Engineer: Which surface of the sporulation protein YabP, from Bacillota, does this nanobody cover?

The target sequence is: MEDRATKQHKVTLTDREMLDVSGIINVEKFTDENVILETEQGMLDIRGEKMHMKQLNLDGGLIIVEGHIKSLTYSEGTSSKEKGKGFLRNIFK

The starting binder is: QWQLVESGGGLVQAGGSLRLSCTASGFTFSERTFAWYRQTAGNEREWVAFITSNGFILYAKSVKGRFTISRDNAKNTVYLQMNSLKPEDTAVYYCATGRKPNTDEDSYDYWGQGTPVTVSS

The two are predicted to dock like this:
């Protein structure tokens, strides 16, 4: 019996040719030179050459990309969530 | 001679459904990726969805959960089932094909002429 699928984000890169990414929320962009993934840890920008989609299962939060991987860069994610309560850190004085 | 012909567009009320078809000829259909794009006047074309030759599917965030892309290799036809339509879905819808899945339109080498869809409120 398996536990519910985890939301853990993992990246495994083998030989700079096979990139296995879990914990993804969405694929924002997919080209042969640029893949942008939305994850709980932020937007992940993957650059490479001749990238193609070996597997995609968004319900399981998984993508496998095959190609020549050049770089992976995170930036802060998008929205989120609920910080809108106005933190009001009105730093007054 | 390579050709894509879309059909199924029309006028529909908000909340309604339409099914678009894209029939391909002159291609090795089963080996290609197909995508739907849409365009409103004065704007660039917006990617809607693609389906790869081995059946991987991706949707734009704005349509996920409402639209379903599918393909029938025996009929050389790709479909876009559009449910829960909203006025902002009003556009000319285009079918495109390429050898690789891609969210950038520049990767697709053949395009249909488009089928207009109007969603009234």
């Amino acid at each position: 019996m398996e536990d519910r699928a985890t939301k853990q984000h993992k990246v495994t890169l083998t030989d700079r040719e096979m990139l296995d990414v879990s914990g993804i929320i969405n694929v924002e962009k997919f080209t042969d030179e640029n893949v942008i993934l939305e994850t709980e840890q932020g937007m992940l920008d993957i650059r490479g050459e001749k990238m193609h989609m070996k597997q995609l299962n968004l319900d399981g939060g998984l993508i496998i990309v095959e190609g020549h991987i050049k770089s992976l860069t995170y930036s802060e994610g998008t929205s989120s969530k609920e910080k809108g309560k106005g933190f009001l850190r009105n730093i007054f004085k | 001679q390579w050709q894509l012909v879309e059909s199924g567009g029309g006028l529909v009320q908000a909340g309604g459904s339409l099914r678009l078809s894209c029939t391909a000829s002159g291609f090795t259909f089963s080996e290609r990726t197909f995508a739907w794009y849409r365009q409103t006047a004065g704007n660039e074309r917006e990617w809607v969805a693609f389906i790869t030759s081995n059946g991987f599917i991706l949707y734009a965030k704005s349509v996920k959960g409402r639209f379903t892309i599918s393909r029938d290799n025996a009929k050389n036809t790709v479909y876009l089932q559009m449910n829960s339509l909203k006025p902002e879905d009003t556009a000319v819808y285009y079918c495109a094909t390429g050898r690789k899945p891609n969210t950038d339109e520049d990767s697709y080498d053949y395009w249909g002429q488009g089928t207009p869809v109007t969603v009234s409120s």

Analyst: It covers mostly strand surface. Numbering each chain sequentially, the binder's CDR2 loop places Phe50 against target Met53, Phe56 along Met53 through Leu56, and Leu58 against Val27. In CDR3, binder Thr103 meets target Lys29 and Phe30, while Asn102 and Asp104 rest on Thr31 in the adjoining target loop. All structures and binding effects here come from computation rather than experiment.

Engineer: Could you check whether Phe56→Leu gives the target a stronger partner than the starting binder?

Analyst: No, an equivalent one is predicted. Leucine keeps the contact with target Met53 but gives up the ring's reach to Lys54, Gln55 and Leu56, so that reach seems dispensable here. The starting binder remains the parent, the design each candidate is built from and compared with.

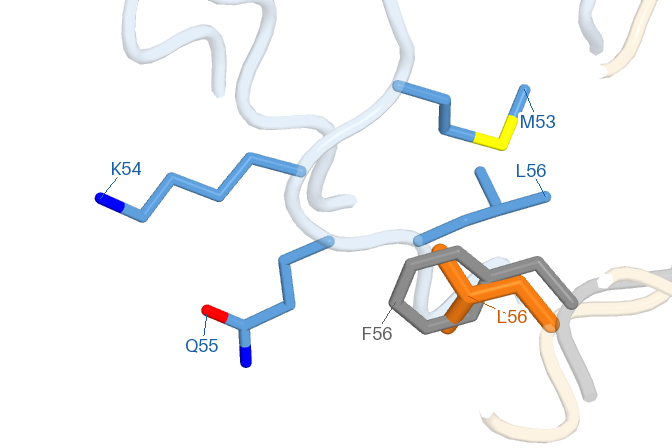
Phe56→Leu is shown with the old side chain gray, the new one orange, and target Met53, Lys54, Gln55 and Leu56 blue. In every panel, a dashed line is a polar contact in that particular model; the text follows the consensus of the predictions, so the two can differ.

Engineer: Does Pro101→Met + Asp104→Glu strengthen binding?

Analyst: No, predicted binding gets weaker. In the parent, Pro101 grazes target Phe30 and Asp104 rests on Thr31. This candidate has no reliable placement on the target, so its contacts offer no explanation, and neither change can be singled out.

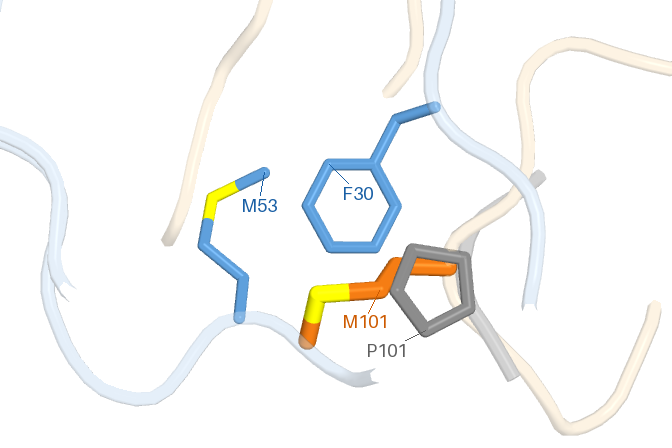
Pro101→Met is shown with target Phe30 and Met53.

Engineer: Which word fits binding after Thr103→Ser, stronger or weaker?

Analyst: Weaker, by prediction. Binder Thr103 lies against target Lys29 and Phe30, and hydrogen-bonds to the Phe30 backbone through both its own backbone and its side chain. Serine keeps the hydroxyl but yields no dependable complex, suggesting that the missing methyl helps with packing or orientation.

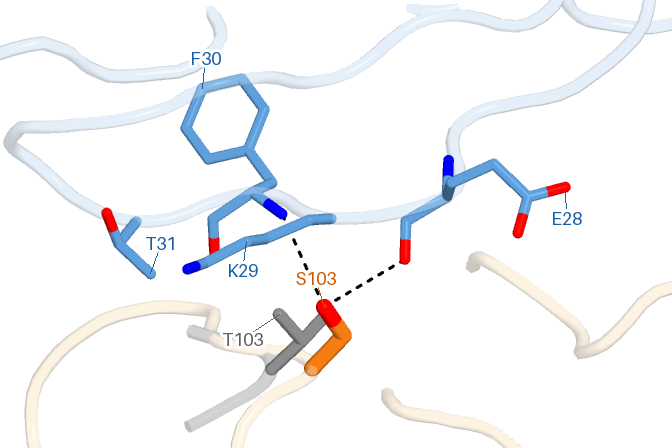
Thr103→Ser is shown with target Glu28, Lys29, Phe30 and Thr31.

Engineer: Suppose Thr103→His goes in. Is that an upgrade?

Analyst: No, more of a wash in predicted binding. Histidine, which can also donate a hydrogen bond, preserves the packing and the bonds to target Phe30. Binder Asn102 gains a hydrogen bond to target Asp32, without net benefit, so the parent keeps threonine.

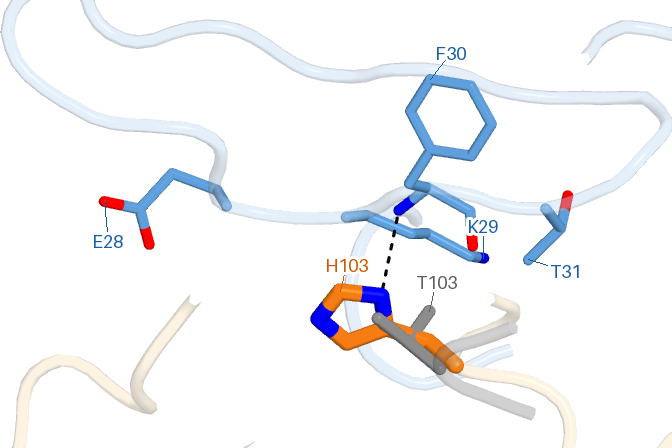
Thr103→His appears beside target Glu28, Lys29, Phe30 and Thr31.

Engineer: After Phe50→Tyr + Asp104→Glu, does binding go down?

Analyst: Yes, predicted binding drops steeply. The parent's Phe50 sits against target Met53 and its Asp104 against Thr31, whereas this candidate cannot be placed with confidence. The added hydroxyl or the longer acid might fit poorly, but their effects are inseparable here.

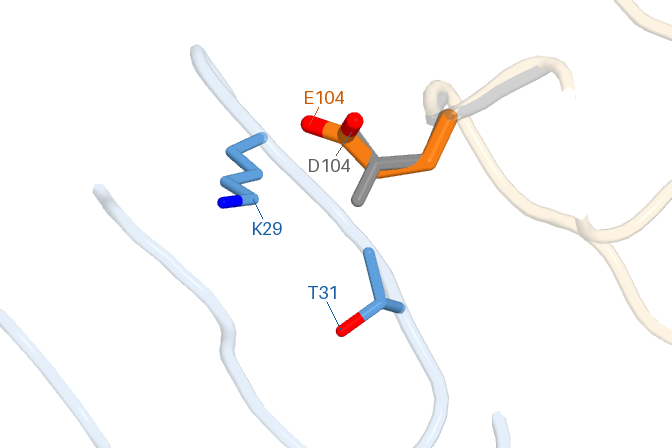
Asp104→Glu is overlaid on the parent's pose, beside target Lys29 and Thr31.

Engineer: Is the Asn102→Ser candidate a weaker or stronger partner?

Analyst: Stronger, the prediction suggests. Asparagine rests on target Thr31, while the smaller serine only brushes Phe30 and Thr31. No added bond explains the gain; perhaps less bulk lets the loop settle more comfortably. This candidate becomes the parent.

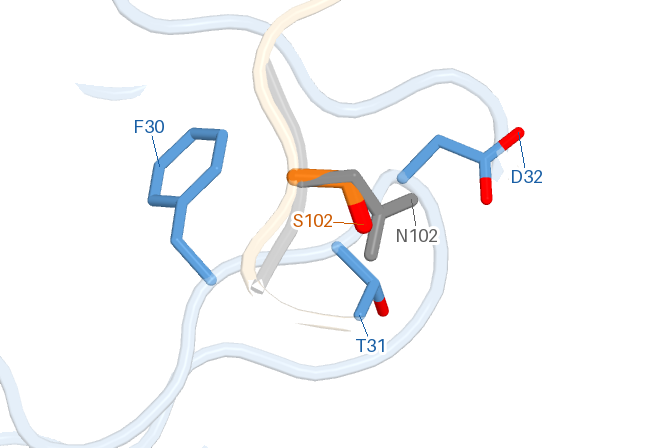
Asn102→Ser is shown with target Phe30, Thr31 and Asp32.

Engineer: Does Thr103→Val give the target a stronger partner than this new parent?

Analyst: No, a far weaker one is predicted, with no trustworthy bound arrangement. Valine has nearly threonine's shape, but a methyl replaces the hydroxyl. That points to the side-chain hydrogen bond to the backbone of target Phe30 as important, consistent with histidine being tolerated.

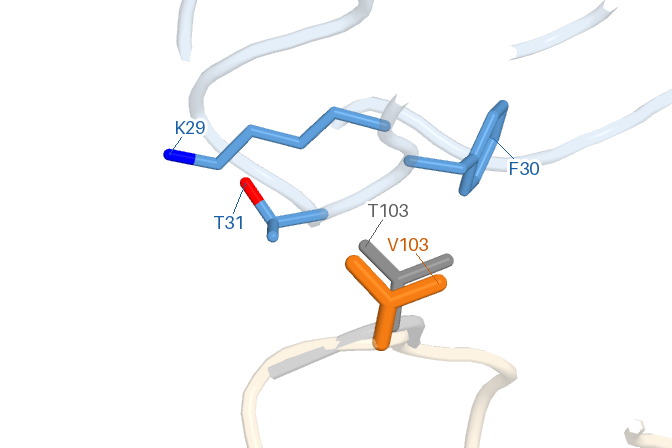
Thr103→Val is overlaid on the parent's pose, beside target Lys29, Phe30 and Thr31.

Engineer: Does Pro101→Tyr + Thr103→Tyr strengthen binding?

Analyst: No, modelled binding gets much weaker. Large rings replace both the proline that skims target Phe30 and the threonine bonded to it, and no reliable complex emerges. Crowding is plausible, though either change could be responsible.

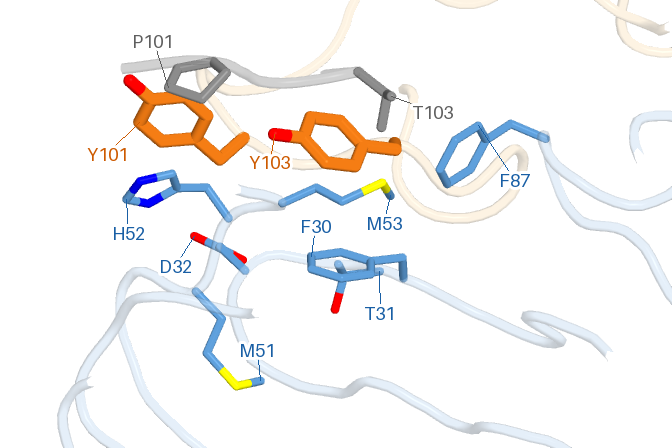
Pro101→Tyr + Thr103→Tyr is shown with target residues including Phe30, Thr31, Asp32 and Met53.

Engineer: Pick the word for binding with Ile57→Leu + Thr103→Trp: stronger or weaker?

Analyst: Weaker, by a wide computed margin. In the parent, binder Ile57 hardly reaches target Leu56, while Thr103 is closely engaged with Phe30. That makes tryptophan the likelier suspect, but the pair cannot establish it, and the new contacts are uncertain.

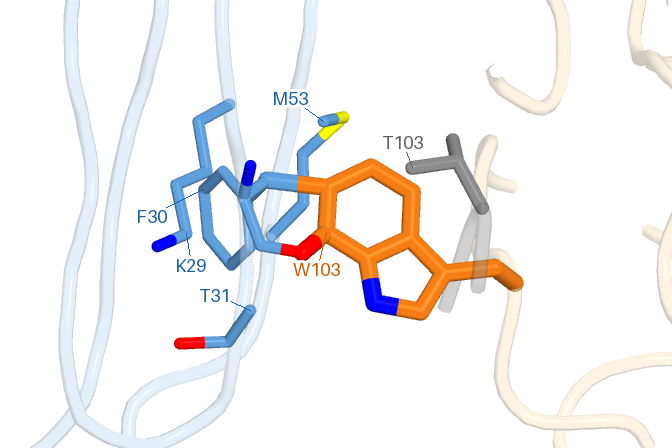
Thr103→Trp is shown with target Lys29, Phe30, Thr31 and Met53.

Engineer: Would swapping in Asp104→Tyr be an upgrade?

Analyst: No, a predicted downgrade. Tyrosine keeps the contact with target Thr31 and adds packing and a hydrogen bond to Lys29, so the contacts alone do not explain the loss. Aspartate's negative charge may suit the neighborhood of that lysine better than a bulky ring.

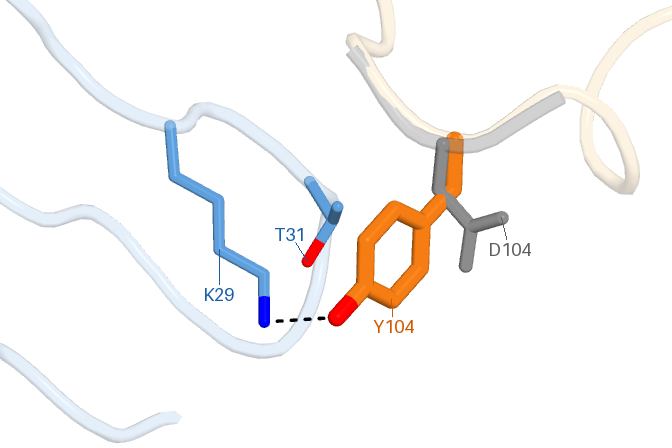
Asp104→Tyr appears beside target Lys29 and Thr31.

Engineer: Does binding fall after Ser102→Asp?

Analyst: Yes, it is predicted to fall sharply. Serine's light touch on target Phe30 and Thr31 gives way to an unresolved placement. Since the similarly sized asparagine is accommodated in the starting binder, charge is a reasonable suspect: aspartate may repel nearby target Asp32.

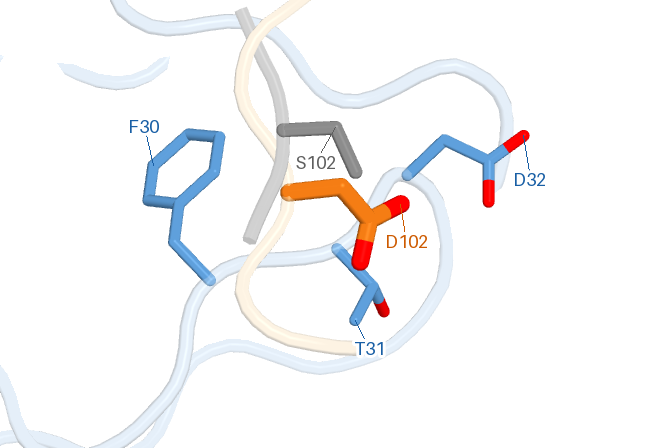
Ser102→Asp is shown with target Phe30, Thr31 and Asp32.

Engineer: Does Thr103→Trp alone make a weaker or stronger partner?

Analyst: Much weaker, it appears from the prediction, and without a dependable pose. Tryptophan is therefore enough for a large loss with binder Ile57 untouched. It can donate a hydrogen bond, but is probably too large for threonine's place against target Lys29 and Phe30.

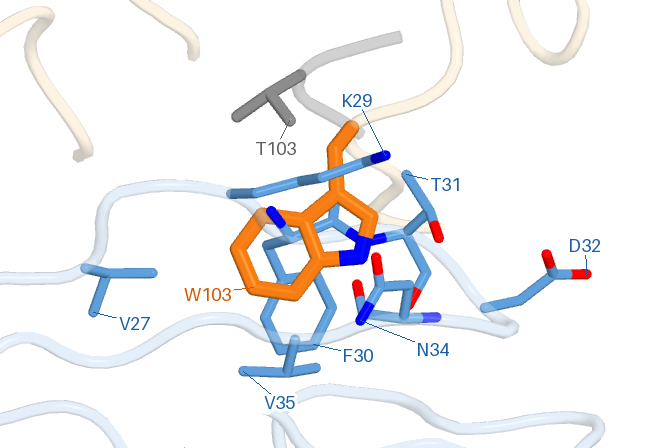
Thr103→Trp is overlaid on the parent's pose, among target residues including Lys29, Phe30 and Thr31.

Engineer: Could you check whether Ser102→Tyr + Asp104→Thr makes a stronger partner than the parent?

Analyst: No, a weaker one is expected. Where serine makes only glancing contact, binder Tyr102 lies against target Phe30, Thr31 and Asp32 and hydrogen-bonds to the Met51 backbone. Binder Thr104 retains the contact with Thr31. These richer contacts leave the decline unexplained, and neither change is isolated.

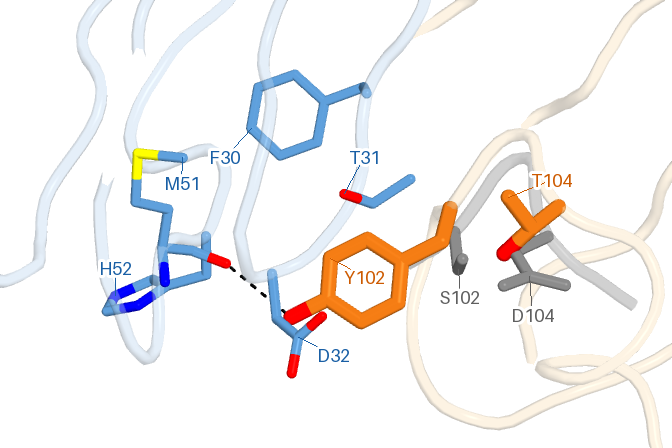
Ser102→Tyr + Asp104→Thr is shown with target Phe30, Thr31, Asp32, Met51 and His52.

Engineer: Does Leu58→Ser strengthen the binder's hold?

Analyst: No, predicted binding gets far weaker. Serine still touches target Val27 and hydrogen-bonds to its backbone, but the binder shifts. Its Phe50 moves from target Met53 to Val27, and its Phe56 loses Met53 and Lys54. New hydrogen bonds, from binder Asn54 to the target Leu56 backbone and from the binder Tyr59 backbone to target Asn26, apparently do not compensate. Leucine's nonpolar bulk may keep CDR2 aligned.

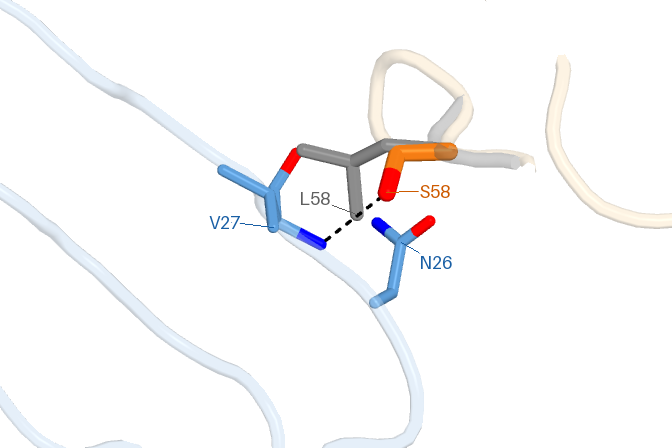
Leu58→Ser is shown near target Asn26 and Val27, with the old binder overlaid on the new pose.

Engineer: Which describes binding with Phe50→Lys, stronger or weaker?

Analyst: Far weaker in the prediction, with no credible bound position. Phenylalanine offers target Met53 a flat, nonpolar face, a common match for methionine. Lysine removes that face and probably brings a charge where it is costly to bury.

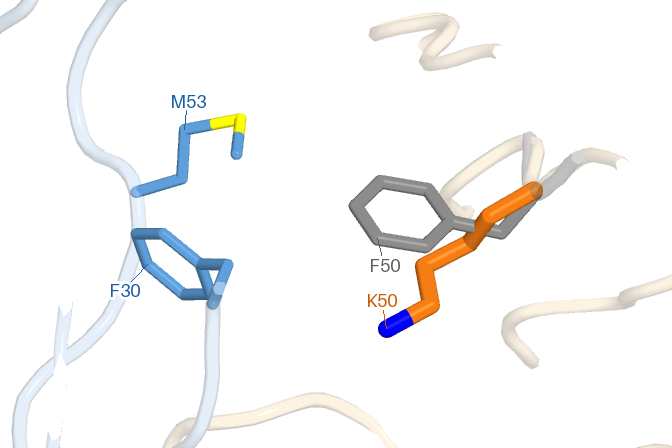
Phe50→Lys is overlaid on the parent's pose, beside target Phe30 and Met53.

Engineer: Suppose the change is Pro101→Ala. Is that an upgrade?

Analyst: Yes, a predicted upgrade. Alanine grazes target Phe30 just as proline does, but neighboring binder Lys100 now rests against target Asp32. Removing proline's ring may free the backbone enough to bring those opposite charges together. The parent now carries Ala101 and Ser102.

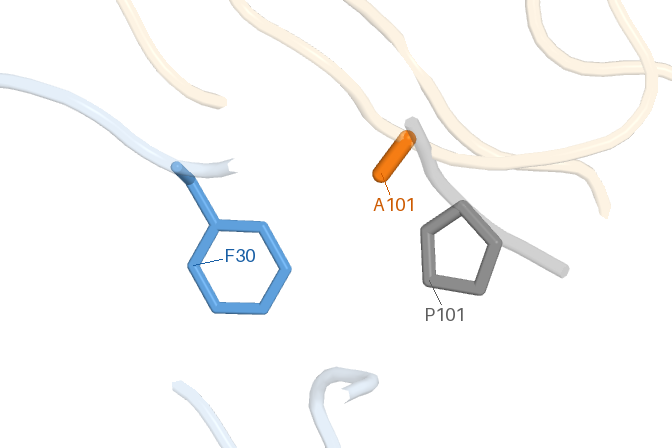
Pro101→Ala appears beside target Phe30.

Engineer: With Asn54→Asp + Phe56→Leu, does binding go down?

Analyst: No, computed binding goes up instead, and both changes join the parent. Binder Leu56 lies along target Met53, Lys54 and Gln55, dropping the ring's contact with target Leu56. Binder position 54 has no consistent contact before or after, though aspartate might attract target Lys54 from a distance. Leucine alone is neutral in the starting binder, but the background differs here, so credit stays with the pair.

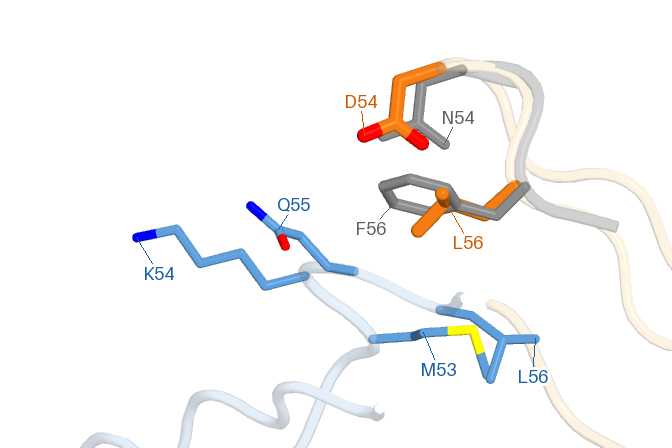
Asn54→Asp + Phe56→Leu is shown with target Met53, Lys54, Gln55 and Leu56.

Engineer: Is the Leu58→Ile + Ser102→Thr candidate a weaker or stronger partner?

Analyst: Far weaker, going by the prediction. Binder Ile58 keeps target Val27 and Leu56 and adds Met53, while Thr102 turns a faint contact into a hydrogen bond to the target Phe30 backbone. However, binder Phe50 loses Met53, and Thr103 loses its packing against Phe30. Both newcomers branch close to the backbone and may displace more useful contacts, though their shares are unknown. The parent stands.

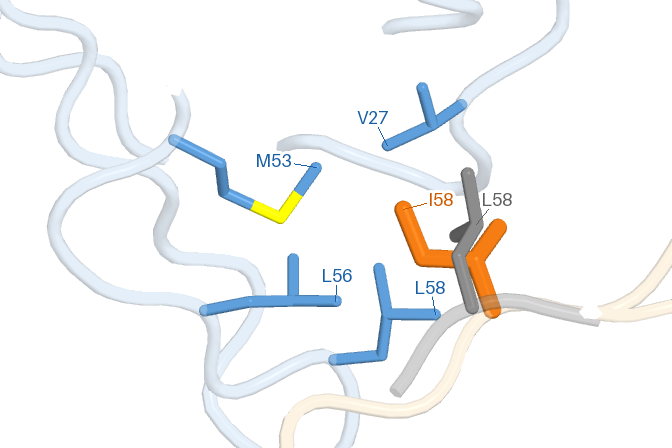
Leu58→Ile is shown with target Val27, Met53, Leu56 and Leu58.

Engineer: Which design comes out best overall?

Analyst: The one carrying Asn54→Asp + Phe56→Leu + Pro101→Ala + Asn102→Ser. Its predicted binding is far better than the starting binder's, although confidence in the interface is only moderate. That interface includes salt bridges from binder Lys100 to target Asp32 and from binder framework residue Lys61 to target Glu38.

Its sequence is: QWQLVESGGGLVQAGGSLRLSCTASGFTFSERTFAWYRQTAGNEREWVAFITSDGLILYAKSVKGRFTISRDNAKNTVYLQMNSLKPEDTAVYYCATGRKASTDEDSYDYWGQGTPVTVSS

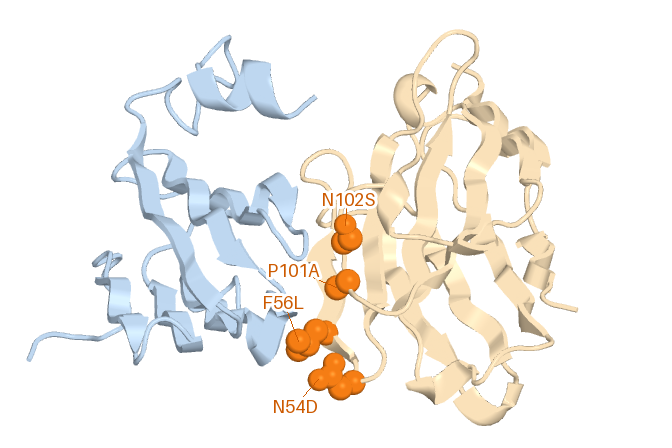
The whole complex shows the target pale blue and the binder pale orange, with side chains that differ from the start as orange spheres.

Engineer: So what does this target want from a binder?

Analyst: The predictions favor a nonpolar CDR2 patch paired with a hydrogen-bonding CDR3 anchor. In the patch, binder Phe50 meets target Met53, binder Leu58 covers target Val27 and Leu56, and leucine or phenylalanine serves at binder position 56. The anchor is binder position 103, where a modestly sized donor, threonine or histidine, both packs and bonds to the backbone of target Phe30.

Around that anchor, they favor small binder residues, alanine at 101 and serine at 102, with Asp104 retained against target Thr31 and lysines facing target Asp32 and Glu38. They disfavor lysine at binder position 50, serine at 58, aspartate at 102, tyrosine at 104, and serine, valine or tryptophan at 103. Extra contacts alone are a poor guide to predicted binding, especially when they come at the expense of existing packing on target Met53 and Phe30.